Target, the UPF0122 protein JM47_00055 from Ureaplasma diversum: MQTLDNLLYWIELFDSYFNLLTKRQVEYFRLHFFDDLSFTEIAEHLNVSKAAAFDGVEKVKKLLLKYEAALNLTIKRMKREQLYLTIEDQELVAKLKELD

Starting binder, a nanobody: QVQLQESGGGLVQAGGSLRLSCTTSGLTSVLLTMSWFRQAPGEEREFVGAISTKDGSTDYADSVKGRFTISRDNAKNTFYLQMNSLKTEDTAVYYCAAAPIFPSRSADEYAYWGQGTQVTVSS

Structure prediction before any mutation:
Amino acid sequence: MQTLDNLLYWIELFDSYFNLLTKRQVEYFRLHFFDDLSFTEIAEHLNVSKAAAFDGVEKVKKLLLKYEAALNLTIKRMKREQLYLTIEDQELVAKLKELD
Amino acid sequence: QVQLQESGGGLVQAGGSLRLSCTTSGLTSVLLTMSWFRQAPGEEREFVGAISTKDGSTDYADSVKGRFTISRDNAKNTFYLQMNSLKTEDTAVYYCAAAPIFPSRSADEYAYWGQGTQVTVSS
């Protein structure tokens, strides 16, 4: 249960910052978090050592936290989503989300 | 911006007590966990304890359980670390951290950190 919620948070961070990652870093993230590959499977897929696969994923996670600490884009979006739940006018919400 | 600020550190004799504060600002309604970590020179950050903002439940590292207590004052957006029966091995920089996730003992799960406050326990 807590593991699933933490997974969703990592995906939210990625959604905010993937354009700041290299193509290789995006690949590490997707293989690990979206495709649910083990580090052994990532290593085989990318033709790297298991240690390199582990380090590649860990580096991406650290970058996402660094960007979030500086920019706060993810936590601000989470707050906006909380506010949207209190708004009855769903056309207004859709317009506000276009600015997100 | 989410901002965290620790205060209350200082020099205290072994066996003494000290209360640290962490004041939070910005987007605090989204935060689900407030945690204390500490770091002694040359060591990695060590989990001290955490409190859930949802139900007030707490978790403590074995090394501090029974001696340290975390509490929260919602009206002031402040949470506290009460440290009793202090030992020289409690000497460290103490950091507060926060996240919009369930409590975690891993520092690598937290994006929002304070700048730290020094606690020195003399024998």

The site is mostly helical. It includes the target's Asp5, Asn6, Tyr9 and Trp10, and a stretch from Glu58 to Gln82 in which charged side chains surround the nonpolar Leu65, Ile75 and Met78. The nanobody meets it with its N-terminus and two loops, CDR1 and CDR3. Numbering is sequential along each chain rather than by an antibody scheme.

Every structure and effect described here comes from a computer model of the interface, not from measurement. Each round changes the binder's parent sequence, the best design up to that point, and is compared with it.

## Round 1: Ser29 and Val30

What do S29G and V30F do together in CDR1? The variant is a far poorer predicted binder, with no reliable pose. In the parent, Ser29 hydrogen-bonds to the target's Lys79, and Val30 rests against its Ile75, Met78 and Lys79. Glycine loses the hydroxyl and phenylalanine may be too bulky, so either could be responsible.

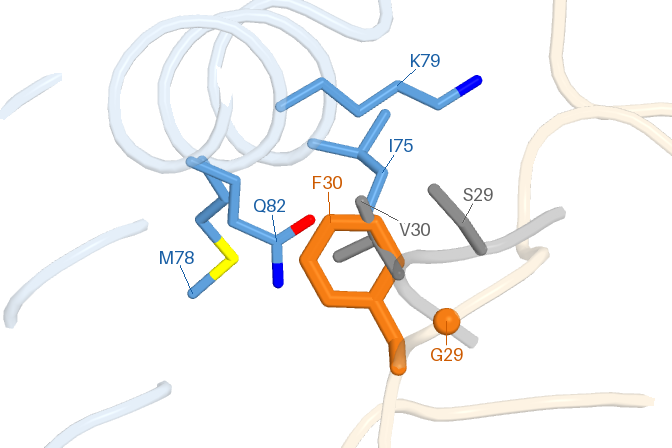
V30F and S29G near the target's Ile75, Met78, Lys79 and Gln82, with old side chains gray, new ones orange and target residues blue. Only one of the repeated predictions is pictured each time, with dashes for its possible hydrogen bonds; some don't hold up in repeat predictions, and the text doesn't count them.

## Round 2: Tyr110

How does Y110E in CDR3 fare? The modelled interface deteriorates sharply, leaving the binder's placement uncertain. Tyr110 only grazes the target's Leu65, so direct contacts do not explain the loss. The ring may instead support the loop's shape.

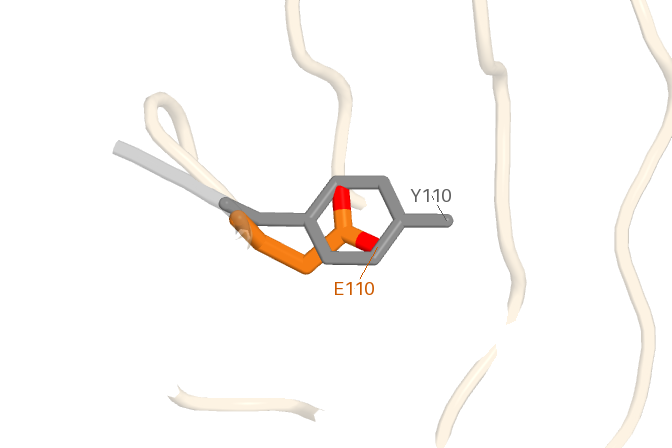
Y110E, with no target residue close enough to be drawn.

## Round 3: Ser29 and Ile101

What follows from S29A in CDR1 with I101V in CDR3? This pair comes out behind in the prediction and lacks a dependable pose. Alanine cannot make Ser29's hydrogen bond to the target's Lys79, and valine offers less surface where Ile101 meets the target's Asn6 and Tyr9. Their effects cannot be separated.

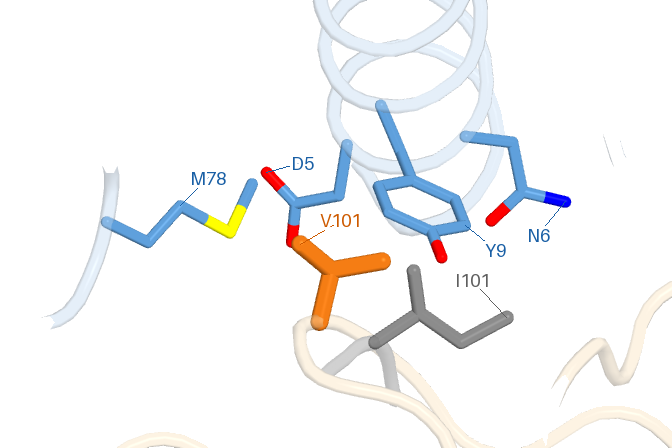
I101V beside the target's Asp5, Asn6, Tyr9 and Met78.

## Round 4: Glu109

What is the effect of E109W in CDR3? The variant is predicted to bind much more weakly, in no well-defined position. Glu109 lies at the edge of contact with the target's Asn6, Trp10 and Leu65. Tryptophan may not fit there, or the lost carboxylate may matter.

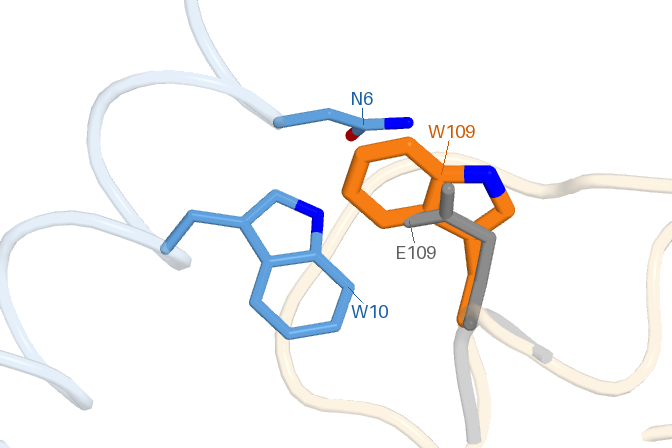
E109W laid onto the parent's pose, near the target's Asn6 and Trp10.

## Round 5: Val30 and Tyr112

How do V30I in CDR1 and Y112F in CDR3 perform? They underperform badly in silico, and the model cannot settle on a complex. Isoleucine adds a carbon where Val30 already touches the target's Ile75, Met78 and Lys79. Phenylalanine keeps the ring that lies against the target's Glu68 and Ile75, but drops the hydroxyl that bonds to Glu68. Either small difference could count.

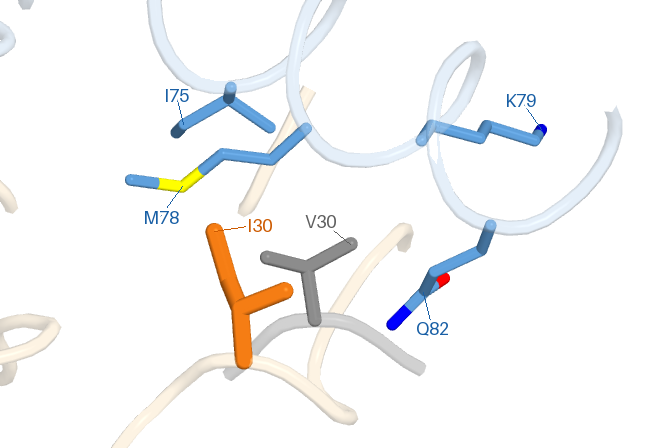
V30I among the target's Ile75, Met78, Lys79 and Gln82.

## Round 6: Leu31 and Tyr112

What happens with L31I in CDR1 and Y112Q in CDR3? The design falls far behind in the prediction, with no trustworthy pose. Isoleucine reshapes a side chain that touches the target's Ile75. Glutamine can donate hydrogen bonds, but probably cannot copy the way Tyr112 both bonds to the target's Glu68 and covers Ile75. Neither change is tested alone.

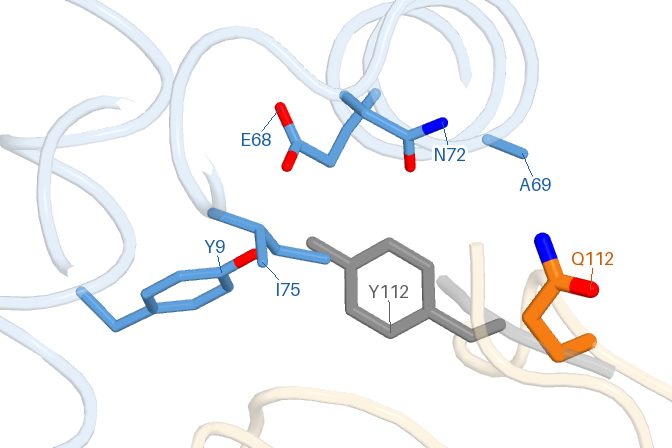
Y112Q near the target's Tyr9, Glu68, Ala69, Asn72 and Ile75.

## Round 7: Phe102 and Glu109

What do F102P and E109P do to CDR3? The modelled interface deteriorates severely, and its geometry becomes unreliable. The ring that Phe102 lays against the target's Gln2 and Asp5 is gone, as is the lightly engaged Glu109. Proline also restricts the backbone and removes an amide hydrogen, so the loop may be distorted.

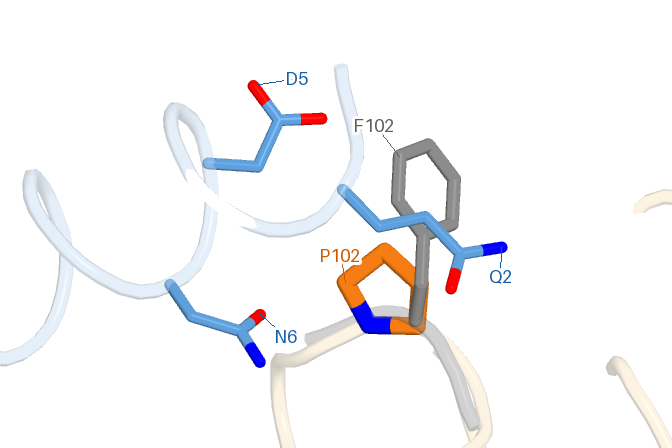
F102P laid onto the parent's pose, near the target's Gln2, Asp5 and Asn6.

## Round 8: Phe102 and Tyr112

Where do F102Y and Y112R leave CDR3? The result is a much poorer predicted binder that the model cannot place with confidence. Tyrosine adds a hydroxyl to the ring beside the target's Gln2 and Asp5, while arginine replaces the ring against its Glu68 and Ile75. This round alone cannot assign the loss.

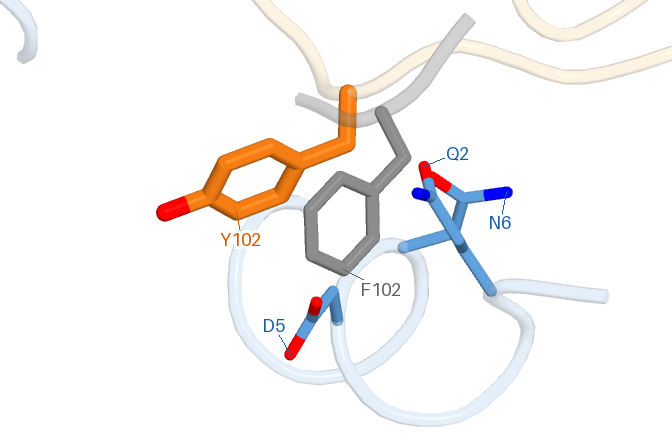
F102Y beside the target's Gln2, Asp5 and Asn6.

## Round 9: Tyr112

What does Y112R do by itself? It underperforms heavily in silico, again without a credible pose, so it suffices to explain round 8. Arginine could in principle pair with the target's Glu68, but a flexible, charged chain seems a poor substitute for a flat ring that also rests on Ile75.

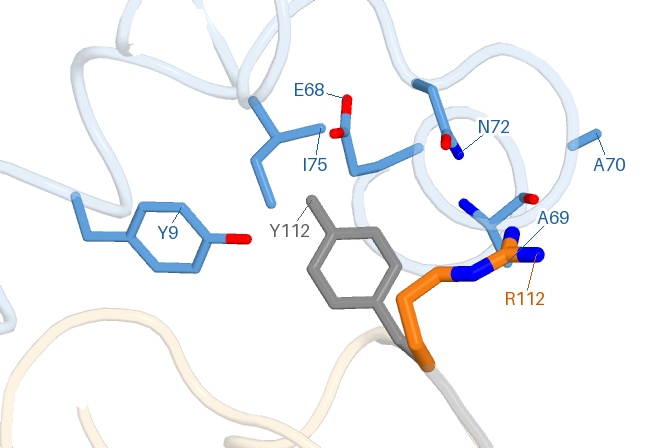
Y112R laid onto the parent's pose, near the target's Tyr9, Glu68, Asn72 and Ile75.

## Round 10: Phe102 and Ala111

How do F102L and A111V in CDR3 compare with the parent? Predicted binding is far weaker, and no convincing complex emerges. Leucine alters the contact with the target's Gln2 and Asp5, while valine adds bulk where Ala111 meets its Glu68. Crowding is plausible, though neither change is isolated.

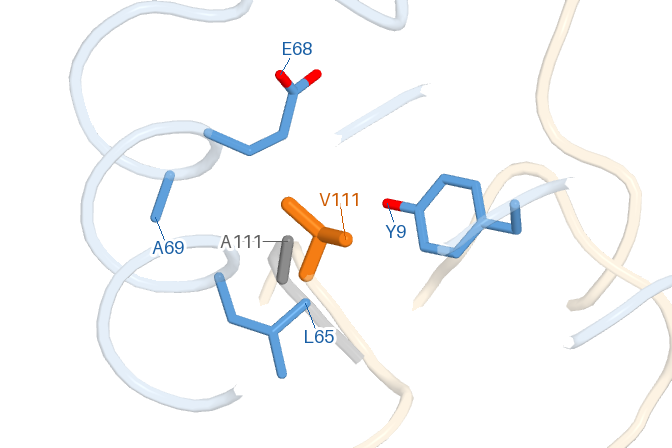
A111V near the target's Tyr9, Leu65, Glu68 and Ala69.

## Round 11: Ala111

What about A111L alone? It comes out far behind in the prediction, with its pose in doubt. Alanine's methyl group already reaches the target's Glu68. Together with round 10, this suggests little room for a larger side chain.

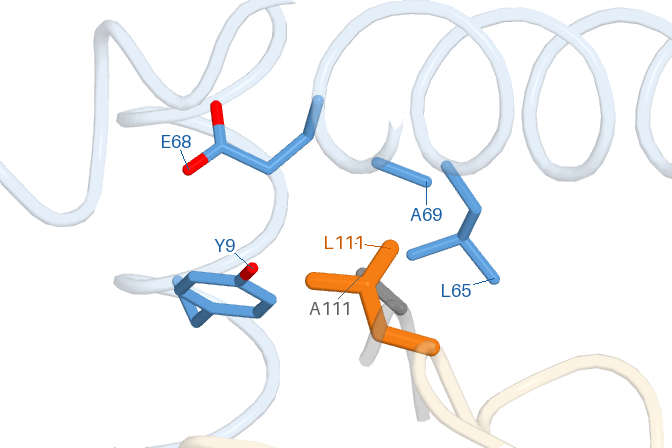
A111L near the target's Tyr9, Leu65, Glu68 and Ala69.

## Round 12: Ile101

What comes of I101D in CDR3? The variant is a far poorer predicted binder and has no secure placement. Aspartate gives up the branched shape that rests on the target's Asn6 and Tyr9. Its negative charge may also be repelled by the target's nearby Asp5.

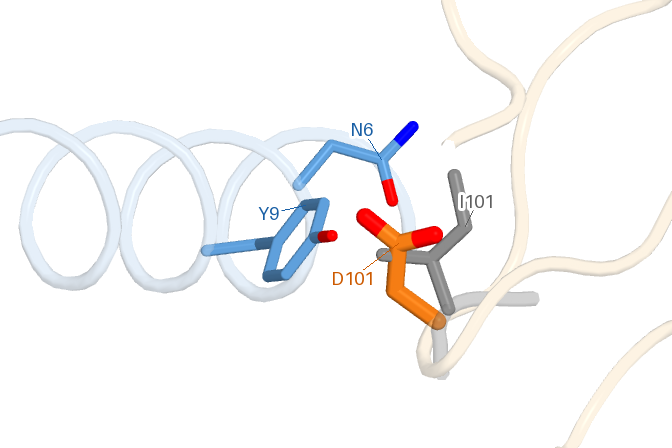
I101D laid onto the parent's pose, beside the target's Asn6 and Tyr9.

## Round 13: Ile101 and Phe102

What do I101T and F102S do together in CDR3? The modelled interface improves, and this becomes the parent sequence. Thr101 keeps isoleucine's packing against the target's Asn6 and Tyr9 and adds a hydrogen bond to Asn6. Ser102 trades phenylalanine's packing on the target's Gln2 and Asp5 for side-chain and backbone hydrogen bonds to Asp5.

Further along the loop, Glu109 now packs against and hydrogen-bonds to the target's Trp10, and forms a salt bridge with its Lys61. Small, neutral hydroxyl side chains seem to suit this polar patch, though the two changes share the credit.

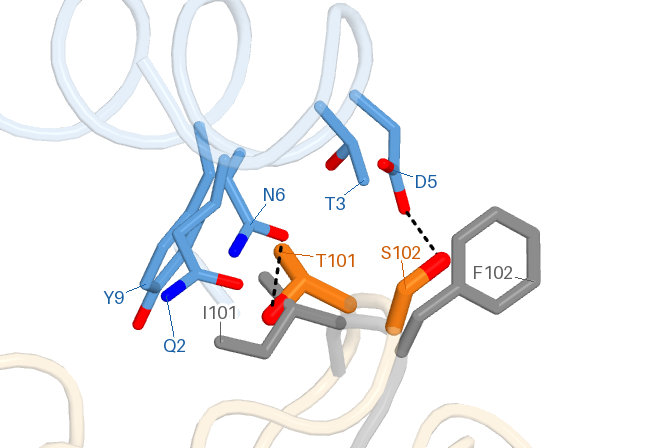
I101T and F102S beside the target's Gln2, Thr3, Asp5, Asn6 and Tyr9.

## Round 14: Leu27

How does L27E in CDR1 fare? It outperforms the parent in silico and is carried forward. Leu27 touches the target's Ile75, Lys76 and Lys79, whereas Glu27 packs against just the two lysines. Their positive charge probably favors glutamate, although no salt bridge appears. Meanwhile the binder's Pro100 gains contact with Ile75 and its Leu31 loses it.

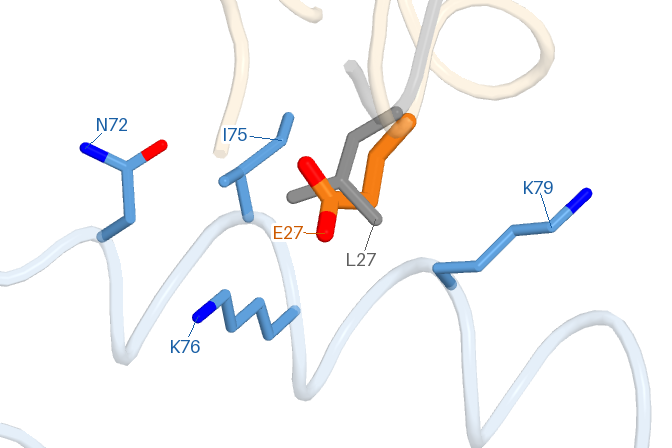
L27E near the target's Asn72, Ile75, Lys76 and Lys79.

## Round 15: Leu32 and Asp108

What follows from L32K in CDR1 with D108L in CDR3? The design is predicted to bind more tightly and becomes the parent sequence. Leu32 has no steady contact, but Lys32 forms a salt bridge with the target's Asp5. Asp108 sits close to the target's like-charged Glu58; Leu108 removes that repulsion and packs against its Lys62. Either or both could drive the gain, which comes despite Thr101 losing its hydrogen bond to the target's Asn6.

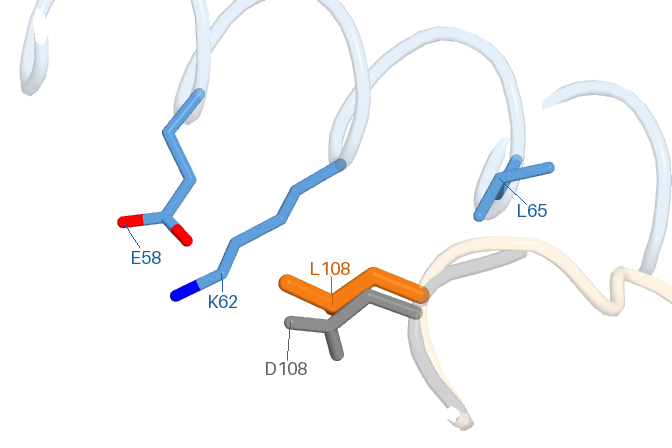
D108L near the target's Glu58, Lys62 and Leu65.

## Round 16: Ser102 and Tyr112

What is the effect of S102E and Y112F in CDR3? The modelled interface deteriorates greatly, leaving no dependable pose. Glutamate puts a negative charge where Ser102 bonds to the target's Asp5. Phenylalanine removes the hydroxyl with which Tyr112 now bonds to both Tyr9 and Glu68 of the target. Both are plausible causes.

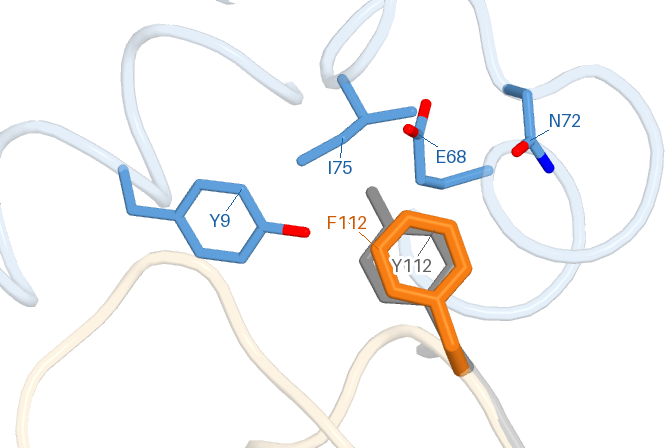
Y112F laid onto the parent's pose, near the target's Tyr9, Glu68, Asn72 and Ile75.

## Round 17: Ser29 and Leu108

How do S29I in CDR1 and L108Y in CDR3 perform? They come out far behind in the prediction, with the binder's position unresolved. Ser29 by now hydrogen-bonds to the target's Lys79 and Gln82, which isoleucine's side chain cannot do. Tyrosine may also fit less well than leucine against the target's Lys62. The loss cannot be pinned on either.

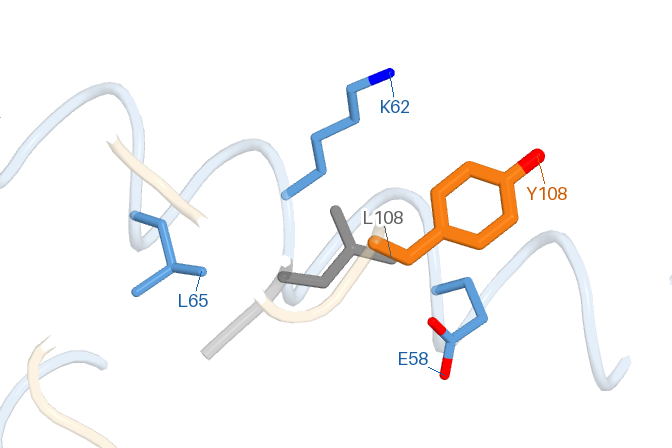
L108Y near the target's Glu58, Lys62 and Leu65.

## What the target wants

The best design is that of round 15, carrying L27E, L32K, I101T, F102S and D108L. It is a far better predicted binder than the start, with a confidently modelled interface.

Its sequence is: QVQLQESGGGLVQAGGSLRLSCTTSGETSVLKTMSWFRQAPGEEREFVGAISTKDGSTDYADSVKGRFTISRDNAKNTFYLQMNSLKTEDTAVYYCAAAPTSPSRSALEYAYWGQGTQVTVSS

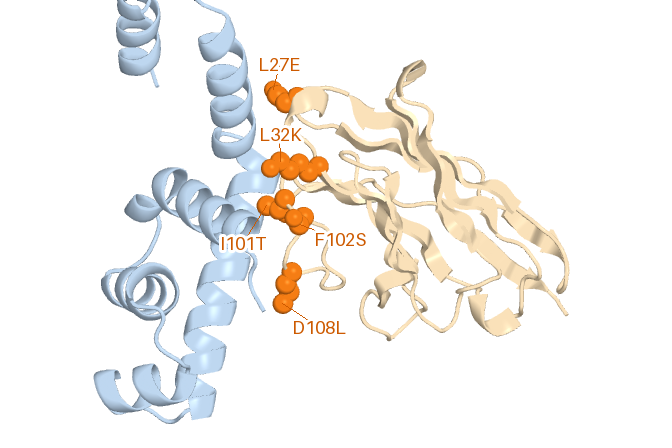
The final complex, with the target pale blue, the binder pale orange and side chains that differ from the start as orange spheres.

The predictions favor a compact nonpolar contact, with the binder's Val2, Val30 and Pro100 gathered on the target's Ile75, and the latter two also on Met78. Tyr112 adds a ring against Ile75 and a hydroxyl for the target's Tyr9 and Glu68, while the binder's first two residues hydrogen-bond to Asn72.

Around this, they favor matched polarity: small hydroxyl side chains at binder positions 29, 101 and 102, lysine at 32 facing the target's Asp5, and glutamate at 27 and 109 facing its lysines. Leucine at 108 avoids a charge conflict with the target's Glu58. Several of these preferences rest on paired changes and are less certain individually.

The predictions argue against acidic side chains at binder positions 101 and 102, extra bulk at 111, and replacing Glu109, Tyr110 or Tyr112, even where the original contact looks slight.